# Substitutions in a minibinder against UPF0102 protein DMD34_00375

The target is UPF0102 protein DMD34_00375, from unclassified Gemmatimonadota.

Target sequence: MVKSGLRTDPSQWTDERQRRGVAGEEQAIRYLLSRGCTVVAHRFRVGHTEIDLVTRQGDLVTFVEVKTRRGKAFGSPLEAVTGAKRRELVKAARVWVDRFGKPADIYRFDCIAIMDGKLEHVADAFRPGWR

Starting binder sequence: QNKFEAYFEANPELSKAHAPIRDLLYELPFLSKDEKEKQVEEIKERLEAIIKAFPELKEFAERLKKRVEEYLQ

The predicted pose of the binder on its target:
Amino acid sequence: MVKSGLRTDPSQWTDERQRRGVAGEEQAIRYLLSRGCTVVAHRFRVGHTEIDLVTRQGDLVTFVEVKTRRGKAFGSPLEAVTGAKRRELVKAARVWVDRFGKPADIYRFDCIAIMDGKLEHVADAFRPGWR
Amino acid sequence: QNKFEAYFEANPELSKAHAPIRDLLYELPFLSKDEKEKQVEEIKERLEAIIKAFPELKEFAERLKKRVEEYLQ
């Protein structure tokens, strides 16, 4: 979902980055659907933190970060996520779990990187601190 | 499984007993393999205690034990 606050009219490069990010998220969604997942939340927001995707496949709930890259600016998807960012994502995921988690749910954190149109899925990608 | 959700909502003692299990399940993705093995055993022990207190939840508990064992694969 594109937020209502997007400014599409004034800047070409801003619109291009937004389109690239949206296109990347759409590709990730199609990939996850093809794997048998459903998307139960898109851009789930807690304060200033936003989880790109929350998916379900049976009892598995996966919190997914989607990264769209051109070239090798950041290396692997894991190297692009700082420890502070990981901690914020973990806190936001806990809110989702508290609100929507079911007694049988199990949880995982994944990263999907889209580099020059090619998709790499890193399952169990976050080893966030427990804080 | 919607049938278990309603049962948990109707039974505060069950929800209280399950809360530590939920916390352990949430922590699993953050653990090393050795720590996961230890925590999976704790989850299983707590699920056995739930079965003892709430025998009607045996199906729920056995399913969840199977799913957490898959974390170790």

Every binding outcome here is computed from predicted structures, and nothing is measured.

## 1. S32Y

Binder S32 sits in a loop and makes no steady contact with the target. What does a tyrosine do there?

S32Y is predicted to weaken binding greatly. The variant has no reliable placement on the target, and the serine's contacts do not explain why.

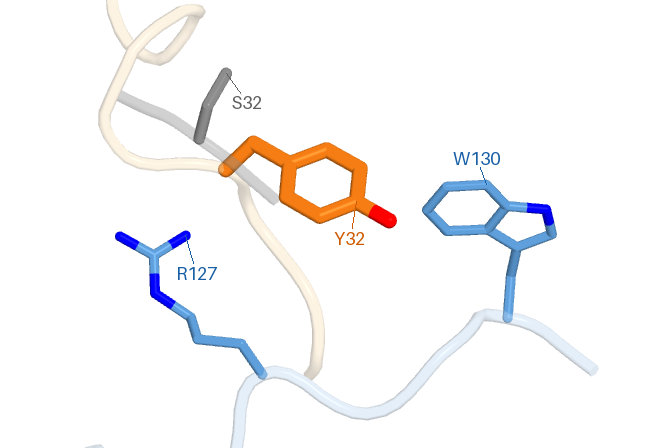
S32Y is overlaid on the parent's pose near target R127 and W130, with the old side chain gray, the new one orange and target residues blue. Dashes in these pictures mark polar contacts in a single prediction; the text goes by what most predictions agree on, which may be fewer bonds.

## 2. F60L

Binder F60, in helix 4, rests against target P103 and A104. Can leucine take its place?

The predicted loss is large, and the binding pose becomes uncertain. Leucine is also hydrophobic, but it may be too small to cover this target loop as the ring does.

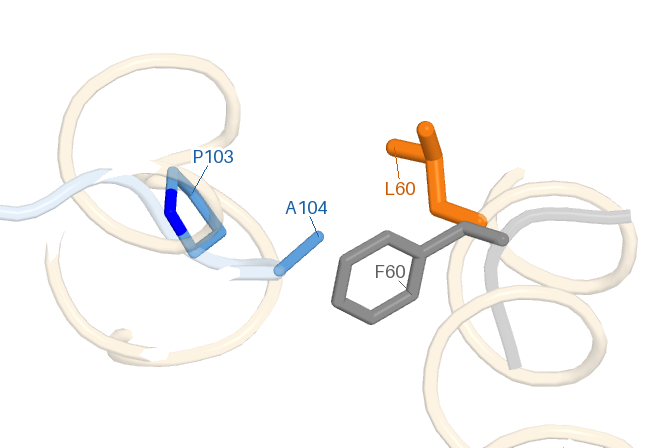
F60L is overlaid on the parent's pose beside target P103 and A104.

## 3. R63K

Binder R63, also in helix 4, forms a salt bridge with target D59. How does lysine compare?

Predicted affinity is about the same, and the parent sequence is kept. K63 only grazes D59, which suggests that this salt bridge contributes little.

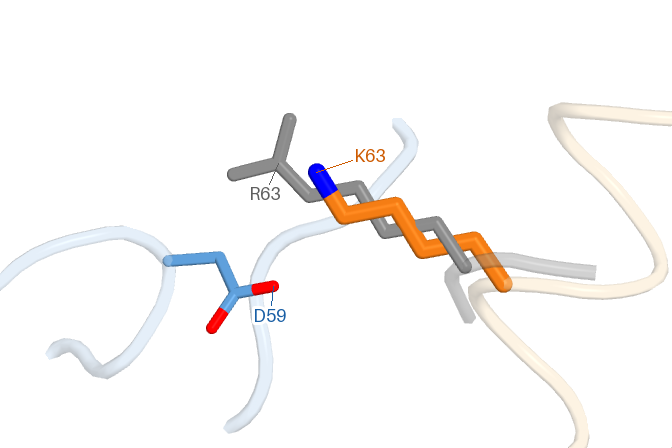
R63K is shown with target D59.

## 4. R67H

One turn along, binder R67 forms a salt bridge with target D59 and lies against target I106. What happens with histidine?

Predicted binding is essentially unchanged, so R67 stays. H67 touches both target residues and hydrogen-bonds to D59, while binder P29 loses contact with target Y107. A hydrogen bond can apparently stand in for the salt bridge.

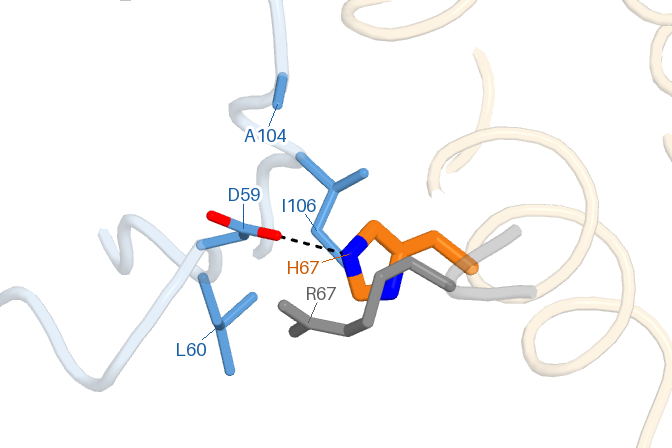
R67H is shown among target D59, L60, A104 and I106.

## 5. Y26F

Binder Y26, in helix 2, lies against target V90, A93, R94, V97 and Y107 and hydrogen-bonds to the V90 backbone. What follows from removing its hydroxyl?

Y26F is predicted to strengthen binding greatly, and this variant becomes the parent sequence. F26 keeps those neighbors and adds target F109, though binder P29 loses contact with target Y107. This largely hydrophobic pocket probably suits a plain ring, with the hydrogen bond failing to repay the cost of burying a hydroxyl.

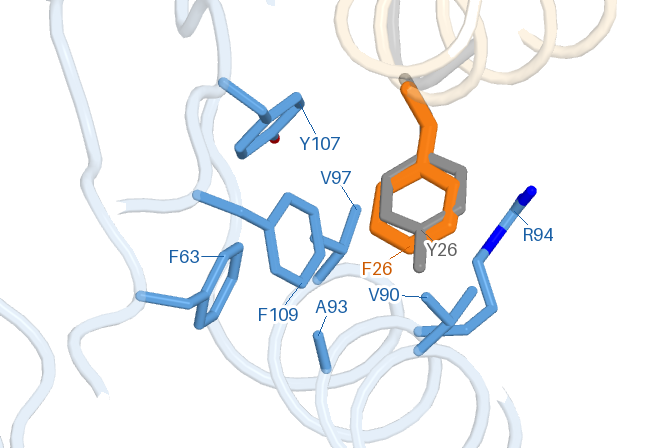
Y26F is shown with target F63, V90, A93, R94, V97, Y107 and F109.

## 6. F26R

Binder F26 now lies between the target's helix (V90, A93, R94, V97) and strand (Y107, F109). How does arginine fare here?

Predicted affinity is far lower, and no dependable pose emerges. A likely cause is the positive charge placed among nonpolar side chains and close to target R94.

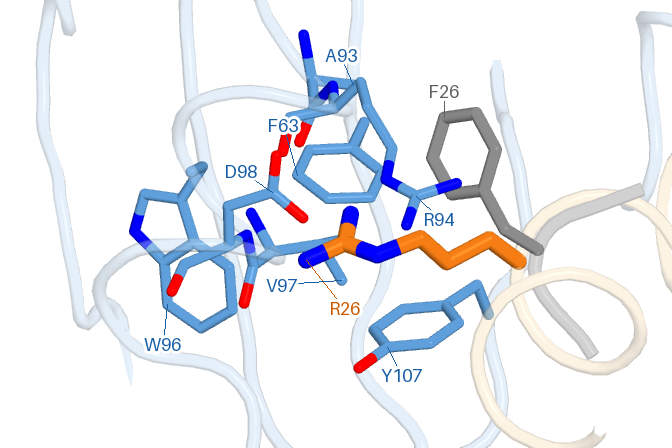
F26R is overlaid on the parent's pose near target A93, R94, V97 and Y107.

## 7. P29L

In the parent sequence, binder P29 in helix 2 contacts target F109. What does leucine change?

The result is a large predicted loss. The binder adopts a different pose, in which L29 touches target Y107 and their backbones share a hydrogen bond. Proline's compact ring, or the backbone shape it imposes, may be needed for the original fit.

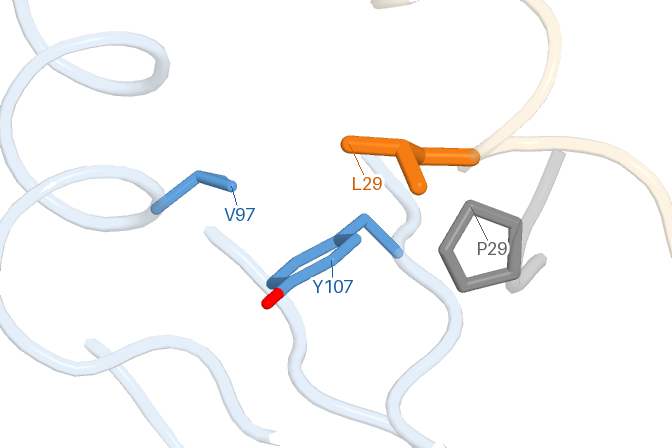
P29L is shown with target V97 and Y107, with the parent binder overlaid on the new pose.

## 8. E5D

Binder E5, in helix 1, lies against target K102 and forms a salt bridge with it. Does shortening it to aspartate matter?

There is no appreciable predicted change, and E5 is retained. D5 makes the same contacts, probably because the flexible lysine can reach either acid.

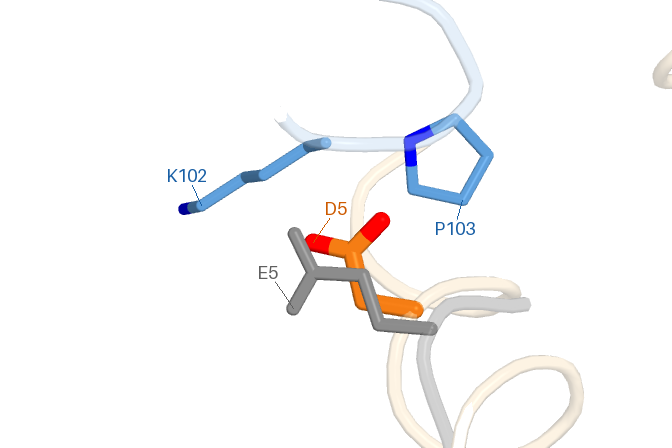
E5D is shown with target K102 and P103.

## 9. R22F

Binder R22, in helix 2, touches target V97 and sits near the like charge of target R94. What is the effect of an uncharged phenylalanine?

The substitution is predicted to weaken binding sharply, leaving the binder's placement unresolved. Any relief from repulsion seems to be outweighed, perhaps because this edge of the pocket needs a flexible side chain with a polar tip.

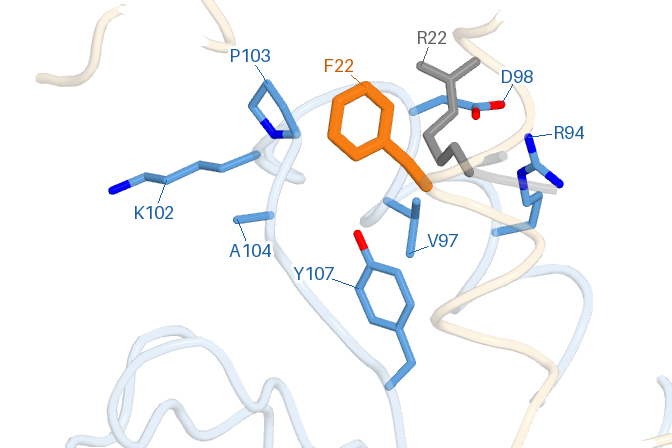
R22F is overlaid on the parent's pose near target R94, V97, D98 and K102.

## 10. R67Y

Binder R67 still pairs with target D59 and leans on target I106. Can tyrosine serve here?

Predicted affinity is much lower. Y67 touches both residues but makes no polar bond to D59. Since arginine and histidine each make one, its absence is a plausible cause, though the ring's bulk may also count.

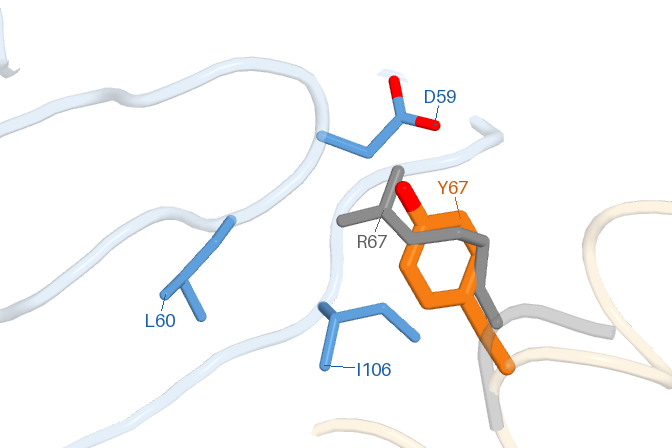
R67Y is shown with target D59, L60 and I106.

## 11. F26Q

Binder F26 fills the pocket that includes target V90, V97, Y107 and F109. How does glutamine, polar but uncharged, compare?

A large predicted loss follows, with no well-defined pose. Charge is therefore unlikely to be the only difficulty at this position: an amide is also costly to bury and lacks the ring's broad nonpolar face.

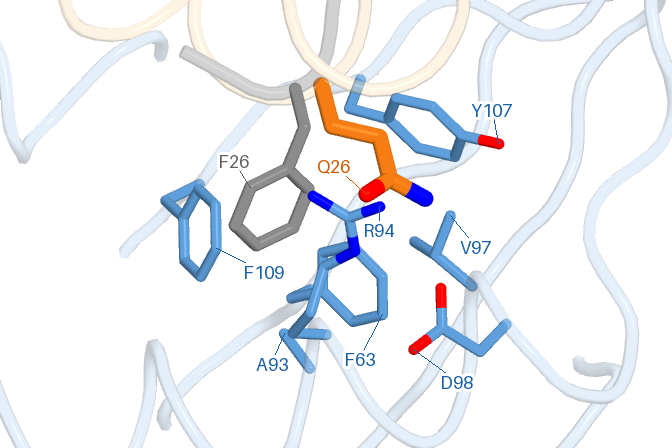
F26Q is overlaid on the parent's pose near target A93, V97, Y107 and F109.

## 12. S32R

In the current parent sequence, binder loop residue S32 just brushes target P128. What does a long arginine do?

S32R is predicted to weaken binding. R32 makes only glancing contact with target P128 and G129, which explains little. Taken with S32Y, the result suggests that this loop prefers a small residue.

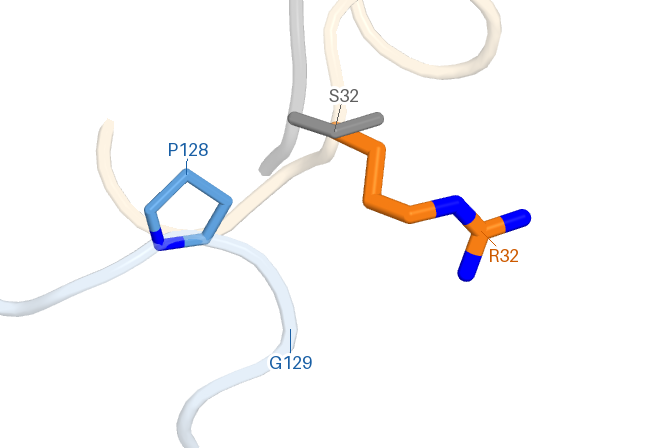
S32R is shown with target P128 and G129.

## 13. R63Q

Binder R63 pairs its charge with target D59. What if it becomes a neutral glutamine?

Predicted affinity stays about level, and the parent sequence stands. Q63 has no lasting target contact, while binder L64 settles against target A104. As with lysine, the salt bridge appears dispensable.

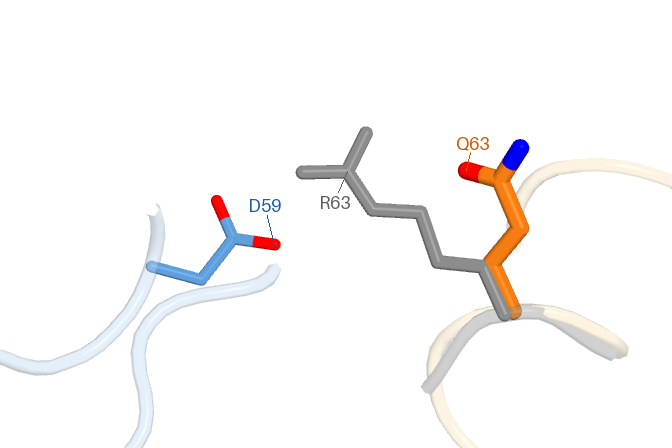
R63Q is shown with target D59.

## 14. L64I

Binder L64, in helix 4, lightly contacts target P103, A104 and I106. How does its isomer isoleucine behave?

L64I brings a predicted loss. I64 skims P103 and A104 but no longer reaches I106. Such faint contacts are a thin explanation, and branching next to the backbone may instead disturb the binder's own helix.

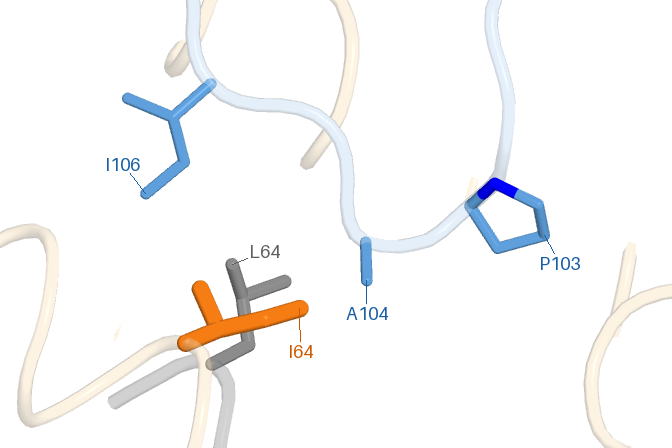
L64I is shown with target P103, A104 and I106.

## 15. F26N

The ring of binder F26 spans from target V90 and V97 to Y107 and F109. What happens with the shorter asparagine?

Binding is predicted to be far weaker, and the variant cannot be placed with confidence. Asparagine probably underfills the pocket, and like arginine and glutamine it brings polar atoms to a nonpolar surface.

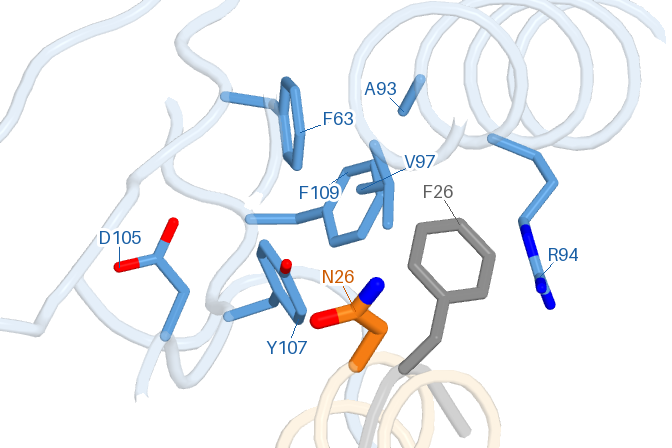
F26N is overlaid on the parent's pose near target A93, V97, Y107 and F109.

## 16. F30L

Binder F30, in helix 2, sits against target V90, F109 and F126. What does exchanging it for leucine do?

F30L gives a predicted gain and joins Y26F in the parent sequence. L30 keeps the same partners, and binder P29 regains contact with target Y107. The smaller hydrophobic side chain may let this stretch of helix seat more closely.

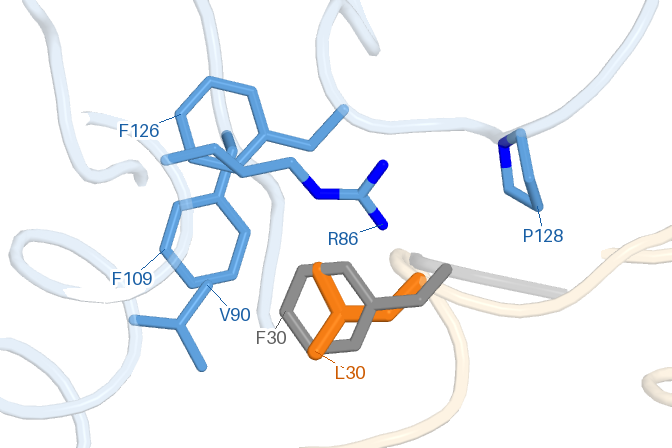
F30L is shown with target R86, V90, F109, F126 and P128.

## 17. P29Y

Binder P29 now lies along target Y107, R108 and F109. How does tyrosine suit this strand?

Predicted affinity is far lower, with no trustworthy pose, so P29 stays. As with leucine, the likely cause is added bulk or the loss of proline's backbone constraint.

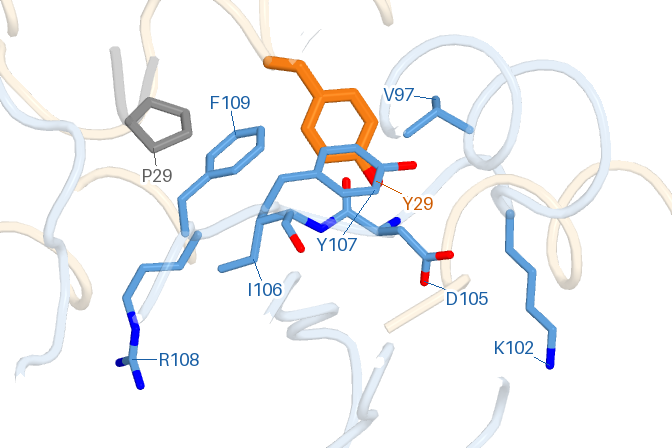
P29Y is overlaid on the parent's pose near target I106, Y107, R108 and F109.

## What this target wants from a binder

The best design is Y26F+F30L, with a confidently modelled interface and far higher predicted affinity than the start.

Final binder sequence: QNKFEAYFEANPELSKAHAPIRDLLFELPLLSKDEKEKQVEEIKERLEAIIKAFPELKEFAERLKKRVEEYLQ

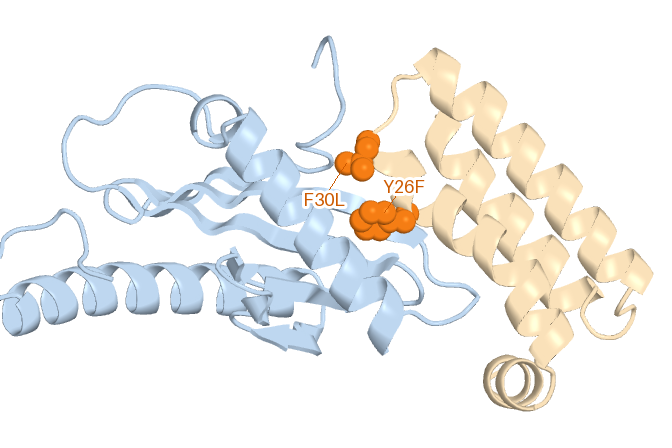
The final complex is shown with the target pale blue, the binder pale orange and the Y26F+F30L side chains as orange spheres.

The predictions favor a closely fitted hydrophobic center on binder helix 2. Position 26 does best with phenylalanine, lodged between the target's V90–V97 helical stretch and its strand residues Y107 and F109. Proline at 29 lies along that strand, and leucine at 30 meets target V90, F109 and F126. Size preferences are local: leucine is favored over phenylalanine at binder position 30, but the reverse holds at 60, against target P103 and A104.

Around this center, the predictions favor arginine over phenylalanine at binder position 22, and a side chain at 67 that makes a polar bond to target D59, as arginine and histidine do. Binder position 63 tolerates lysine or glutamine, and position 5 accepts either acid. In the final model, binder F8 and H18 also contact target P103, binder D23 pairs with target R94, and binder Y71 hydrogen-bonds to the backbone of target Y107, but no variant tests these positions.

The predictions argue against polar or charged groups at binder position 26, large replacements for P29 or S32, isoleucine at 64 and tyrosine at 67.